# Fitting a helical minibinder to Endonuclease V

How does a small protein cover a patch of greasy side chains while also satisfying the polar groups beside it? This site on Endonuclease V from Dehalococcoides mccartyi mixes prolines, isoleucines and leucines with threonines and positively charged arginines, spread over helix and loops.

Target sequence: MNVKIKKLHNWDMTPTEAILLQRELAQKVSACGTLSSISLVAGADVWHSRTSGMGRAAVVVLSYPDMNLVEVSRSEGDCHIPYIPGLLSFREMPLLLSAFEGLESMPDFILMDGQGLAHPRRLGIASHLGLFLNKPVIGCAKSRLVGEYAPLADEAGSYSDLYHNSQLVGRVLRTRRGVNPLFISVGHKICLEEACSRVADCCRGYRLPEPLRHAHLAAAQLI

Starting binder, 74 residues in three helices: EKELFIELLKDLYSLFKIQLKNKAFKASEVKEKAGQVYRYFYRYYGENNAPLAFIIRFWLSVMKNLGKYYKKLR

Predicted structure:
């Protein structure tokens, strides 16, 4: 039984065509919903070689809430597109989708290393992924892409809302004392409060929640 | 679609500036990162569209100045 993927468009397009597509697809993102009957969570990340154009996507499925490893799926391929802020999904989605196609498990929600709505066109990679999977996706990024927020206290659990152009686009959450916070945003089919609560539920003393920590290691082939 | 391309380049300038403020990469890396973007956009616009080629070259110059500015702040 495999994750169903909605092939919404092909990936070969110019950068200006990509921007127009992002504006169109953003209208389809749902920032609503809560999760029920959760038994599996996935984390997703893409590793890029420093010296070649090769990339590797990893999707790791963990039991929820115990965070025990259930499945790892990887894909590798040539990645010709450089990192361009605001166009990350056009770089990483083909490999990510291949890794999701390889899953035998059916995750109930996904944590994606990247932004969701906290994006100049409100279609970060987590939102793009959510549309293709038609599943709840949460963006968990290690750095800010857009927006402003008030300073955070050092204590774990401290947070500030993230606003861009007067719109609430995410939440900045300190997951570990004295360590840089995470930038959480809705990807698809989940509300911001639920997304933040579920990320916190997945944390086990590290900056990254367990699904993403495992995805990072799997993409780097350290597990 | 010169106007859309200019909008994209303005967005990229703003996004790079935020990333420098966040220390997501070093000021010394701006030239290399902007150069990668320049070469990629040149593939789509530069060979067959001289006006857009000039615009992206100007953008690259602006980006190099941004990197120099942040180097001097440190």
């Amino acid at each position: 039984m495999n994750v169903k993927i909605k092939k919404l468009h092909n990936w070969d397009m110019t950068p200006t065509e990509a921007i127009l597509l992002q504006r169109e697809l953003a209208q389809k993102v749902s920032a609503c919903g809560t999760l029920s009957s959760i038994s599996l969570v996935a984390g997703a990340d893409v590793w890029h070689s420093r010296t070649s154009g090769m990339g590797r996507a990893a999707v790791v499925v963990l039991s929820y809430p115990d965070m025990n490893l259930v499945e790892v799926s990887r894909s590798e391929g040539d990645c010709h597109i450089p990192y361009i802020p605001g166009l990350l999904s056009f770089r990483e989605m083909p490999l990510l989708l291949s890794a999701f196609e390889g899953l035998e498990s059916m995750p109930d929600f996904i944590l994606m290393d990247g932004q969701g709505l906290a994006h100049p066109r409100r279609l970060g990679i987590a939102s793009h992924l959510g549309l293709f999977l038609n599943k709840p996706v949460i963006g968990c990024a290690k750095s800010r892409l857009v927006g402003e927020y008030a300073p955070l206290a050092d204590e774990a659990g401290s947070y500030s809302d993230l606003y861009h152009n007067s719109q609430l686009v995410g939440r900045v959450l300190r997951t570990r004392r004295g360590v840089n916070p995470l930038f959480i945003s809705v990807g698809h089919k989940i509300c911001l409060e639920e997304a933040c609560s579920r990320v916190a539920d997945c944390c086990r003393g590290y900056r990254l929640p367990e699904p993403l920590r495992h995805a990072h290691l799997a993409a780097a082939q350290l597990i | 679609e010169k106007e859309l391309f200019i909008e994209l380049l303005k967005d990229l300038y703003s996004l790079f500036k935020i990333q420098l403020k966040n220390k997501a990469f070093k000021a010394s890396e701006v030239k290399e990162k902007a150069g990668q973007v320049y070469r990629y956009f040149y593939r789509y616009y530069g060979e067959n569209n001289a006006p857009l080629a000039f615009i992206i070259r100007f953008w690259l110059s602006v980006m190099k100045n941004l990197g120099k500015y942040y180097k001097k702040l440190r």

Every structure here is modelled, and every effect on binding comes from a computed assessment of the interface, not a measurement. Each candidate is built on the baseline, the best design so far, and compared with it.

## Y to I at position 40

With isoleucine at position 40, the candidate ranks far lower. The binder's Y40 lies against target residues I81, P82 and I84, whereas isoleucine reaches only P82, and the neighbouring binder residue F41 also loses I84. A short, branched side chain probably cannot span this loop as a ring does. Y40 stays.

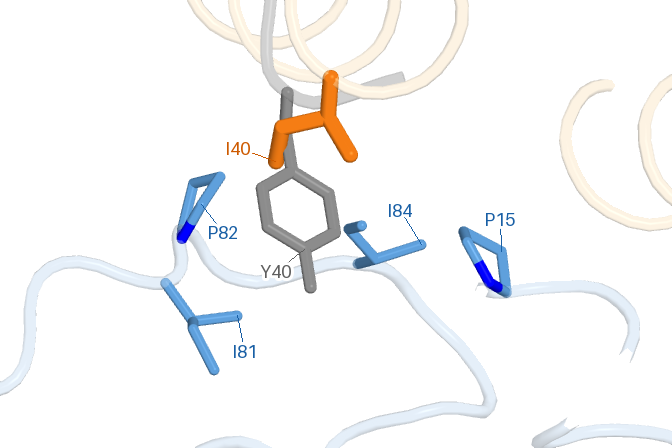
Y to I at position 40, with the old side chain gray, the new one orange and target P15, I81, P82 and I84 blue. These views use one predicted model apiece and draw its polar contacts as dashes; the text counts only contacts that most of the models share.

## L to M at position 12

Methionine at position 12 comes out behind in the prediction. On the binder's first helix, L12 touches the target's I84 and P85, but methionine keeps only I84. Both are hydrophobic, so leucine's forked tip may simply fit better, and the baseline keeps it.

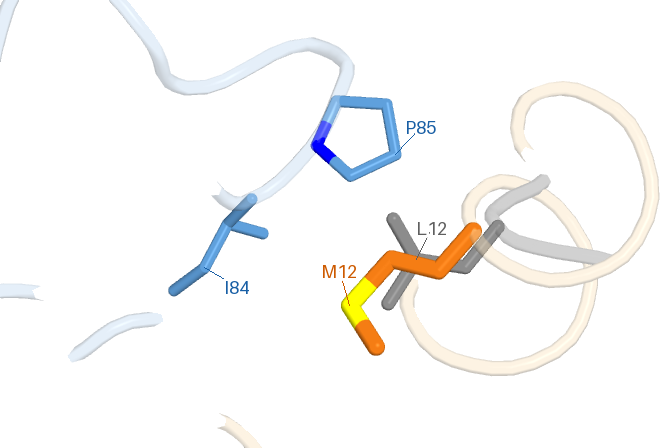
L to M at position 12, beside target I84 and P85.

## Y to R at position 44 and Y to V at position 45

Replacing these second-helix tyrosines with arginine and valine is predicted to be severely damaging. In the baseline, Y44 covers target T14 and P15, while Y45 touches P15 and hydrogen-bonds to the target's T16 through both backbone and side chain. The candidate cannot be placed reliably on the target, so its contacts are unknown and neither substitution can be blamed alone. Both are dropped.

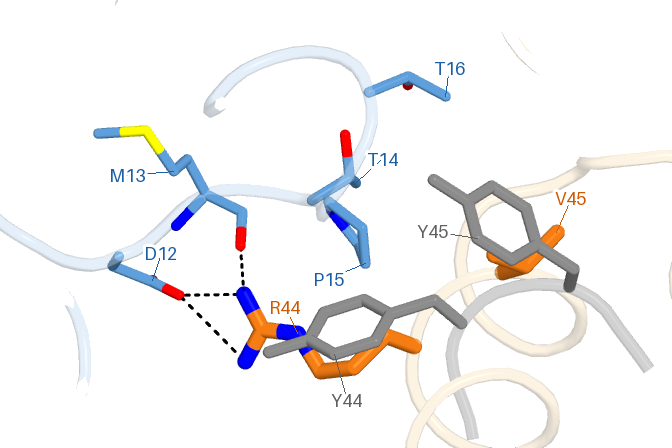
Y to R at position 44 and Y to V at position 45, near target T14, P15 and T16.

## L to M at position 15 and Q to E at position 36

Methionine at 15 with glutamate at 36 ranks higher, giving a new baseline. The binder's M15 keeps leucine's contacts with target P85, P120 and L145 and adds G86 and V146. E36 only grazes target P82, where glutamine rested, while binder F25 and V37 gain packing. Methionine's longer, flexible chain plausibly fills the space between the target's loops, although the pair does not isolate its effect.

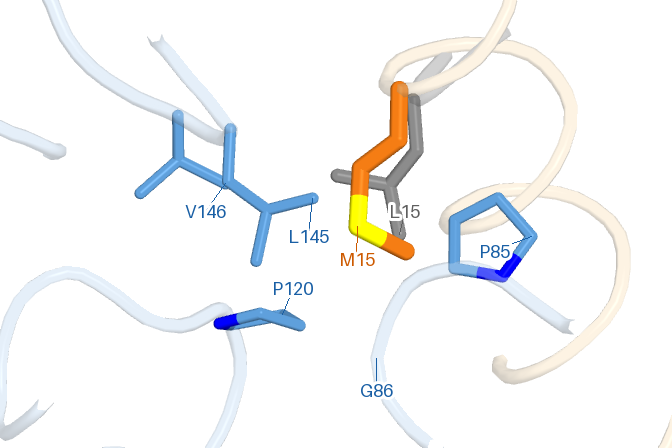
L to M at position 15, among target P85, G86, P120, L145 and V146.

## Q to H at position 19 and Y to I at position 44

Histidine at 19 and isoleucine at 44 come out slightly ahead in the prediction, and both are carried forward. Histidine preserves glutamine's hydrogen bond to target Y83, and isoleucine covers target T14 and P15 as tyrosine did. Position 44 apparently needs no ring, but such similar contacts leave the small gain unexplained.

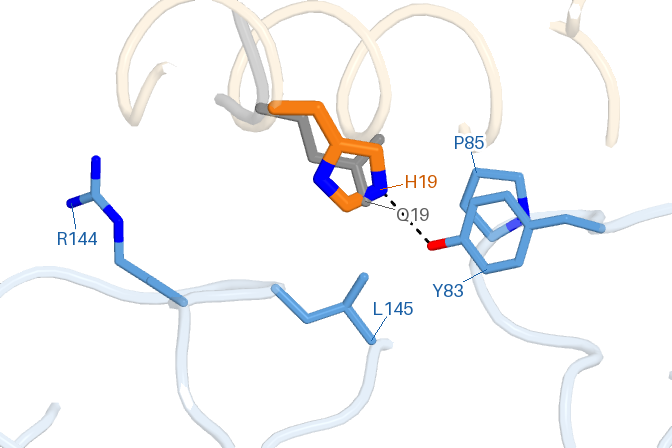
Q to H at position 19, with target Y83, P85, R144 and L145.

## K to A at position 68

The candidate with alanine at 68 is predicted to bind more weakly, so lysine remains. Neither side chain makes lasting contact with the target from this third-helix position. Binder Y45 loses its packing against target T16, but the contacts offer no direct explanation.

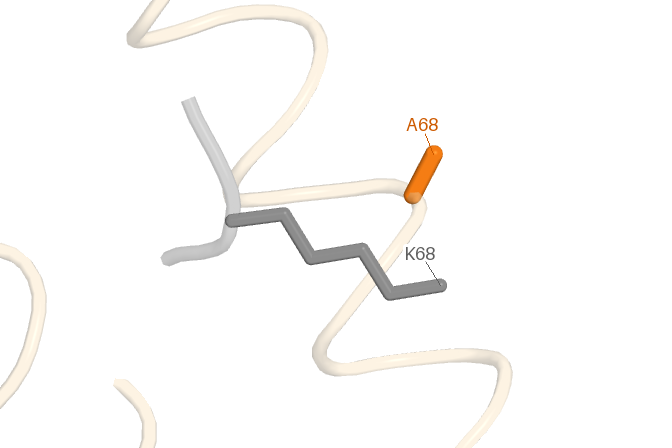
K to A at position 68, with the old binder overlaid on the new pose.

## G to S at position 35

Serine at 35 is predicted to be tolerated, ranking about level with the baseline. Like glycine, it has no persistent target partner from this spot on the second helix. With no clear advantage, it is not kept.

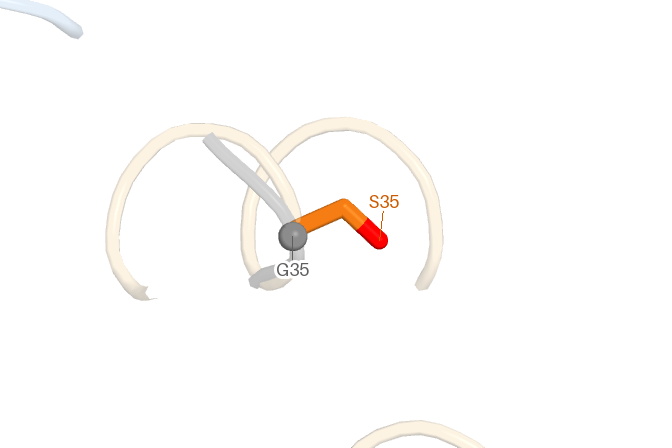
G to S at position 35, with no target residue close enough to show.

## F to L at position 5 and N to S at position 65

Leucine at 5 and serine at 65 leave the ranking essentially unchanged. Binder F5 rests on target T16, which leucine only brushes, and position 65 stays off the interface. New packing by binder L4 and L8 may offset the loss. The baseline stands.

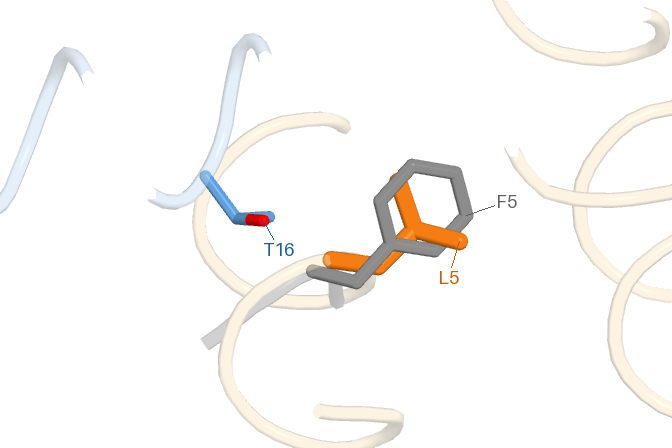
F to L at position 5, next to target T16.

## L to A at position 8 and N to D at position 22

Alanine at 8 with aspartate at 22 ranks lower and is set aside. Alanine still touches target I19, and D22 turns a hydrogen bond with target R144 into a salt bridge. However, binder L4, F5 and Y45 all lose packing against target T16. Removing leucine's bulk may unsettle this end of the interface by more than the charge pair repays.

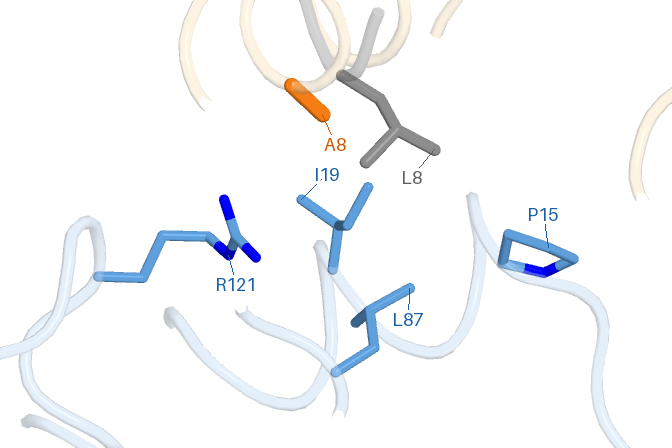
L to A at position 8, amid target P15, I19, L87 and R121.

## F to W at position 25 and V to M at position 37

Tryptophan at loop position 25 and methionine at 37 come out behind in the prediction. W25 meets target Y83 as phenylalanine did, and M37 presses on target I84 and P85, where valine hardly reached the loop. Yet binder H19 loses its hydrogen bond to Y83, perhaps because the added bulk crowds that region. Neither substitution is retained.

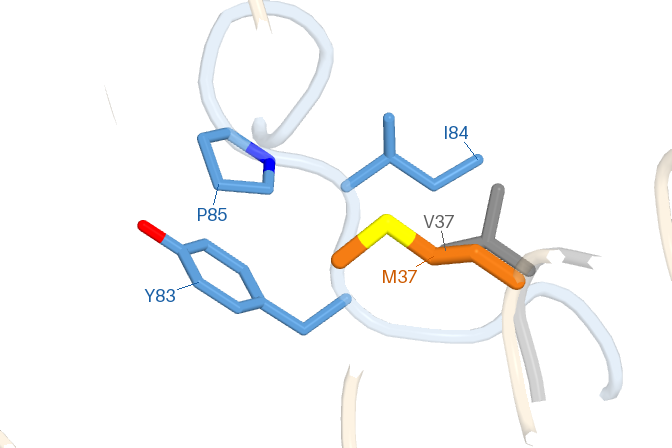
V to M at position 37, facing target Y83, I84 and P85.

## L to Y at position 4

Tyrosine at 4 is predicted to be damaging, and leucine stays. L4 sits against T16 and L20 on the target's helix, while tyrosine shifts to L20 and R23. The salt bridge between binder E7 and target R23 disappears, suggesting that the larger ring disturbs a useful charge pair.

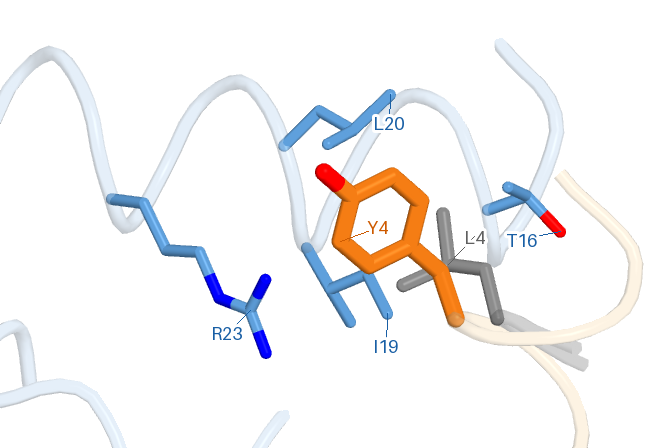
L to Y at position 4, along target T16, I19, L20 and R23.

## F to L at position 5, N to D at position 22, N to S at position 65 and R to E at position 74

With these four substitutions, the candidate is predicted to bind more tightly and becomes the baseline. D22 replaces asparagine's hydrogen bond to target R144 with a salt bridge and packing. L5 only skims target T16, and binder positions 65 and 74 have no stable target contacts.

The substitutions at 5 and 65 were neutral together earlier, which points toward D22, E74 or both. Each makes the binder more negative, which may suit an arginine-bearing site. The result also hints that alanine at 8 was the liability when D22 first appeared.

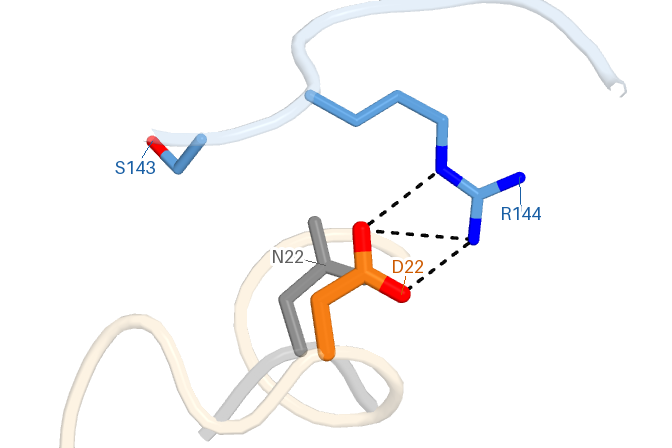
N to D at position 22, beside target S143 and R144.

## F to D at position 58

Aspartate at 58 is predicted to be advantageous and joins the baseline. Neither residue at this third-helix position holds a target contact. Elsewhere, binder F25 regains target Y83 while binder I18 loses L145 and V146, so the contacts do not explain the gain. Overall charge or altered helix packing could contribute.

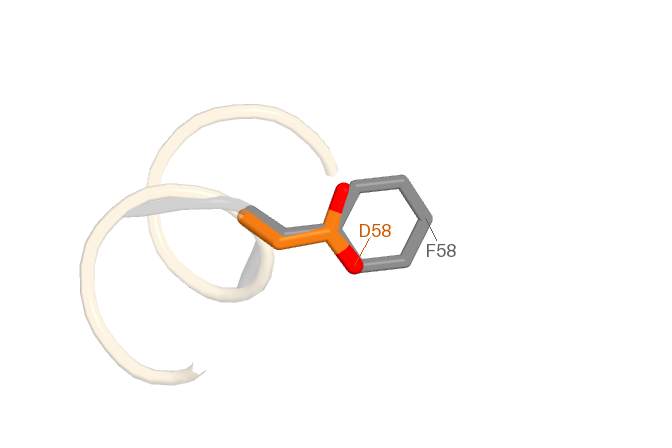
F to D at position 58, with no target residue near enough to draw.

## L to Q at position 5 and L to V at position 12

Glutamine at 5 with valine at 12 falls far behind in the prediction, and both are discarded. Q5 makes fuller contact with target T16 than leucine did, but V12 holds only target P85 and gives up I84. As with methionine earlier, position 12 no longer bridges the two, a plausible cause that this pair cannot prove.

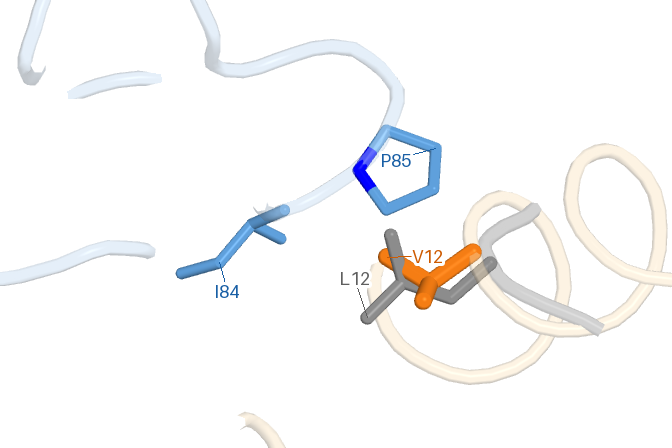
L to V at position 12, against target I84 and P85.

## M to I at position 15 and Y to F at position 40

Isoleucine at 15 and phenylalanine at 40 rank about the same as the baseline, which is unchanged. Binder I15 keeps target P85, P120 and L145 but loses G86 and V146. F40 loses target P15 yet still spans I81, P82 and I84, suggesting that the ring matters more than tyrosine's hydroxyl. Methionine's extra reach also looks dispensable in this pairing.

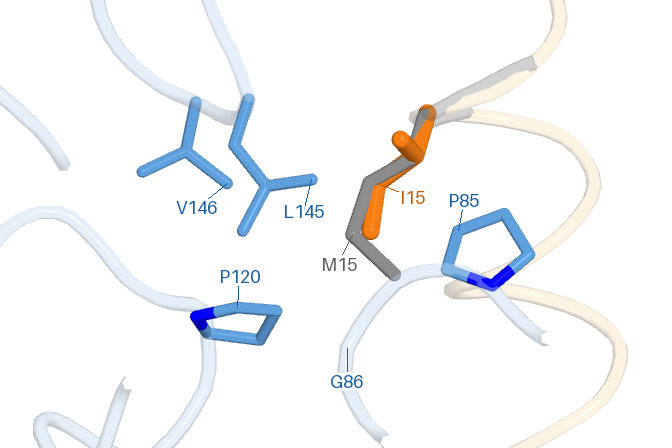
M to I at position 15, among target P85, G86, P120, L145 and V146.

## L to A at position 5, L to Y at position 12, V to F at position 37 and F to I at position 41

This set of four substitutions ranks lower and is not adopted. A5 remains marginal at target T16, Y12 keeps target I84 and P85, and F37 keeps I84. Binder I41, however, loses phenylalanine's hold on target P15 and I84, and binder F16 loses P85. The missing ring at 41 or crowding from the new rings could be responsible.

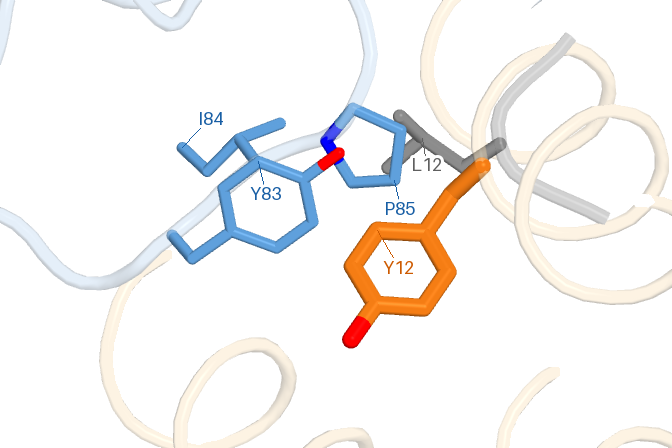
L to Y at position 12, near target Y83, I84 and P85.

## Y to I at position 40 on the current baseline

Isoleucine at 40 again ranks far lower. By now Y40 touches target P15 as well as I81, P82 and I84, and without it the prediction finds no dependable binding arrangement. The intervening substitutions apparently cannot make up for the ring, so tyrosine is kept.

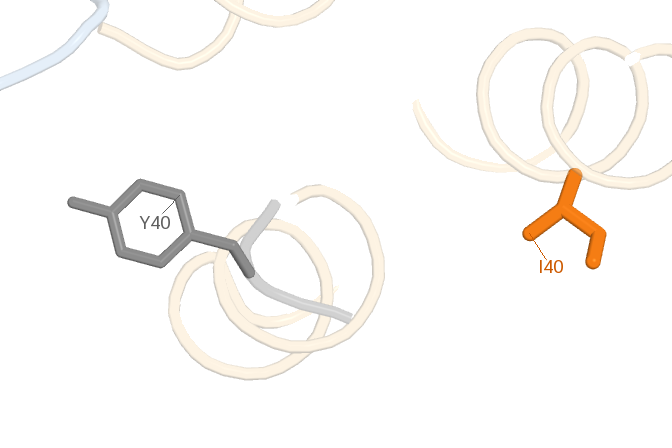
Y to I at position 40, with the old binder superimposed on the new pose.

## D to S at position 11 and F to A at position 41

Serine at 11 and alanine at 41 are predicted to be highly damaging, leaving the baseline in place. Serine lacks the charge behind binder D11's salt bridge to target R121, and alanine lacks the ring that covers target P15 and I84. The modelled placement is too uncertain to read new contacts, and the two effects cannot be separated.

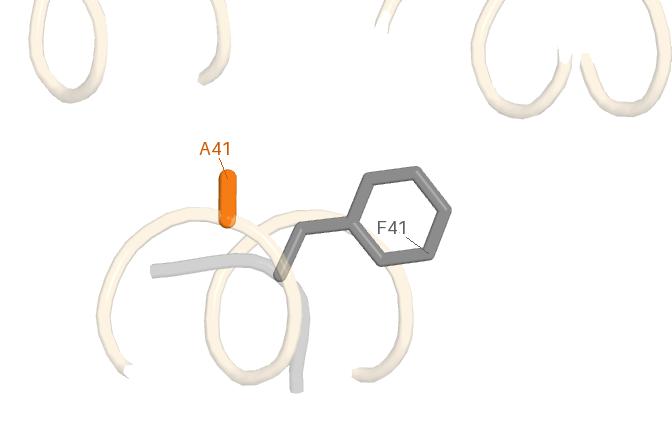
F to A at position 41, with the old binder laid over the new pose.

## The resulting design

The best design overall is the baseline established by F to D at position 58, and it ranks far higher than the start. It carries L5, M15, H19, D22, E36, I44, D58, S65 and E74.

Final sequence: EKELLIELLKDLYSMFKIHLKDKAFKASEVKEKAGEVYRYFYRIYGENNAPLAFIIRDWLSVMKSLGKYYKKLE

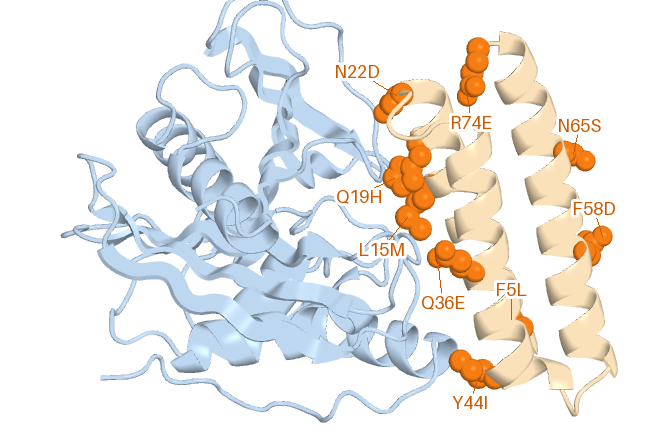
The final complex, with the target pale blue, the binder pale orange and side chains that differ from the start as orange spheres.

## What this target wants from a binder

The predictions favor a closely fitted hydrophobic centre over the target loop from I81 to P85. On the binder, that means an aromatic ring at 40, leucine at 12 and probably phenylalanine at 41. Position 15 suits methionine, or perhaps isoleucine, reaching toward target P120 and L145. Around the target's helix, the favored designs use leucines at 4 and 8, isoleucine or tyrosine at 44, and Y45 to hydrogen-bond with target T16.

At the rim, they pair binder E7, D11 and D22 with target R23, R121 and R144 respectively, and keep a hydrogen bond from position 19 to target Y83, though none of these positions is tested alone.

The predictions disfavor isoleucine at 40, methionine at 12, tyrosine at 4 and combinations that shrink positions 8, 12, 41 or 45. Added bulk around 25 and 37 also fares poorly, even when it makes new contacts. Positions off the interface deserve checking too, since substitutions at 58 and 68 shift predicted binding without any lasting contact with the target.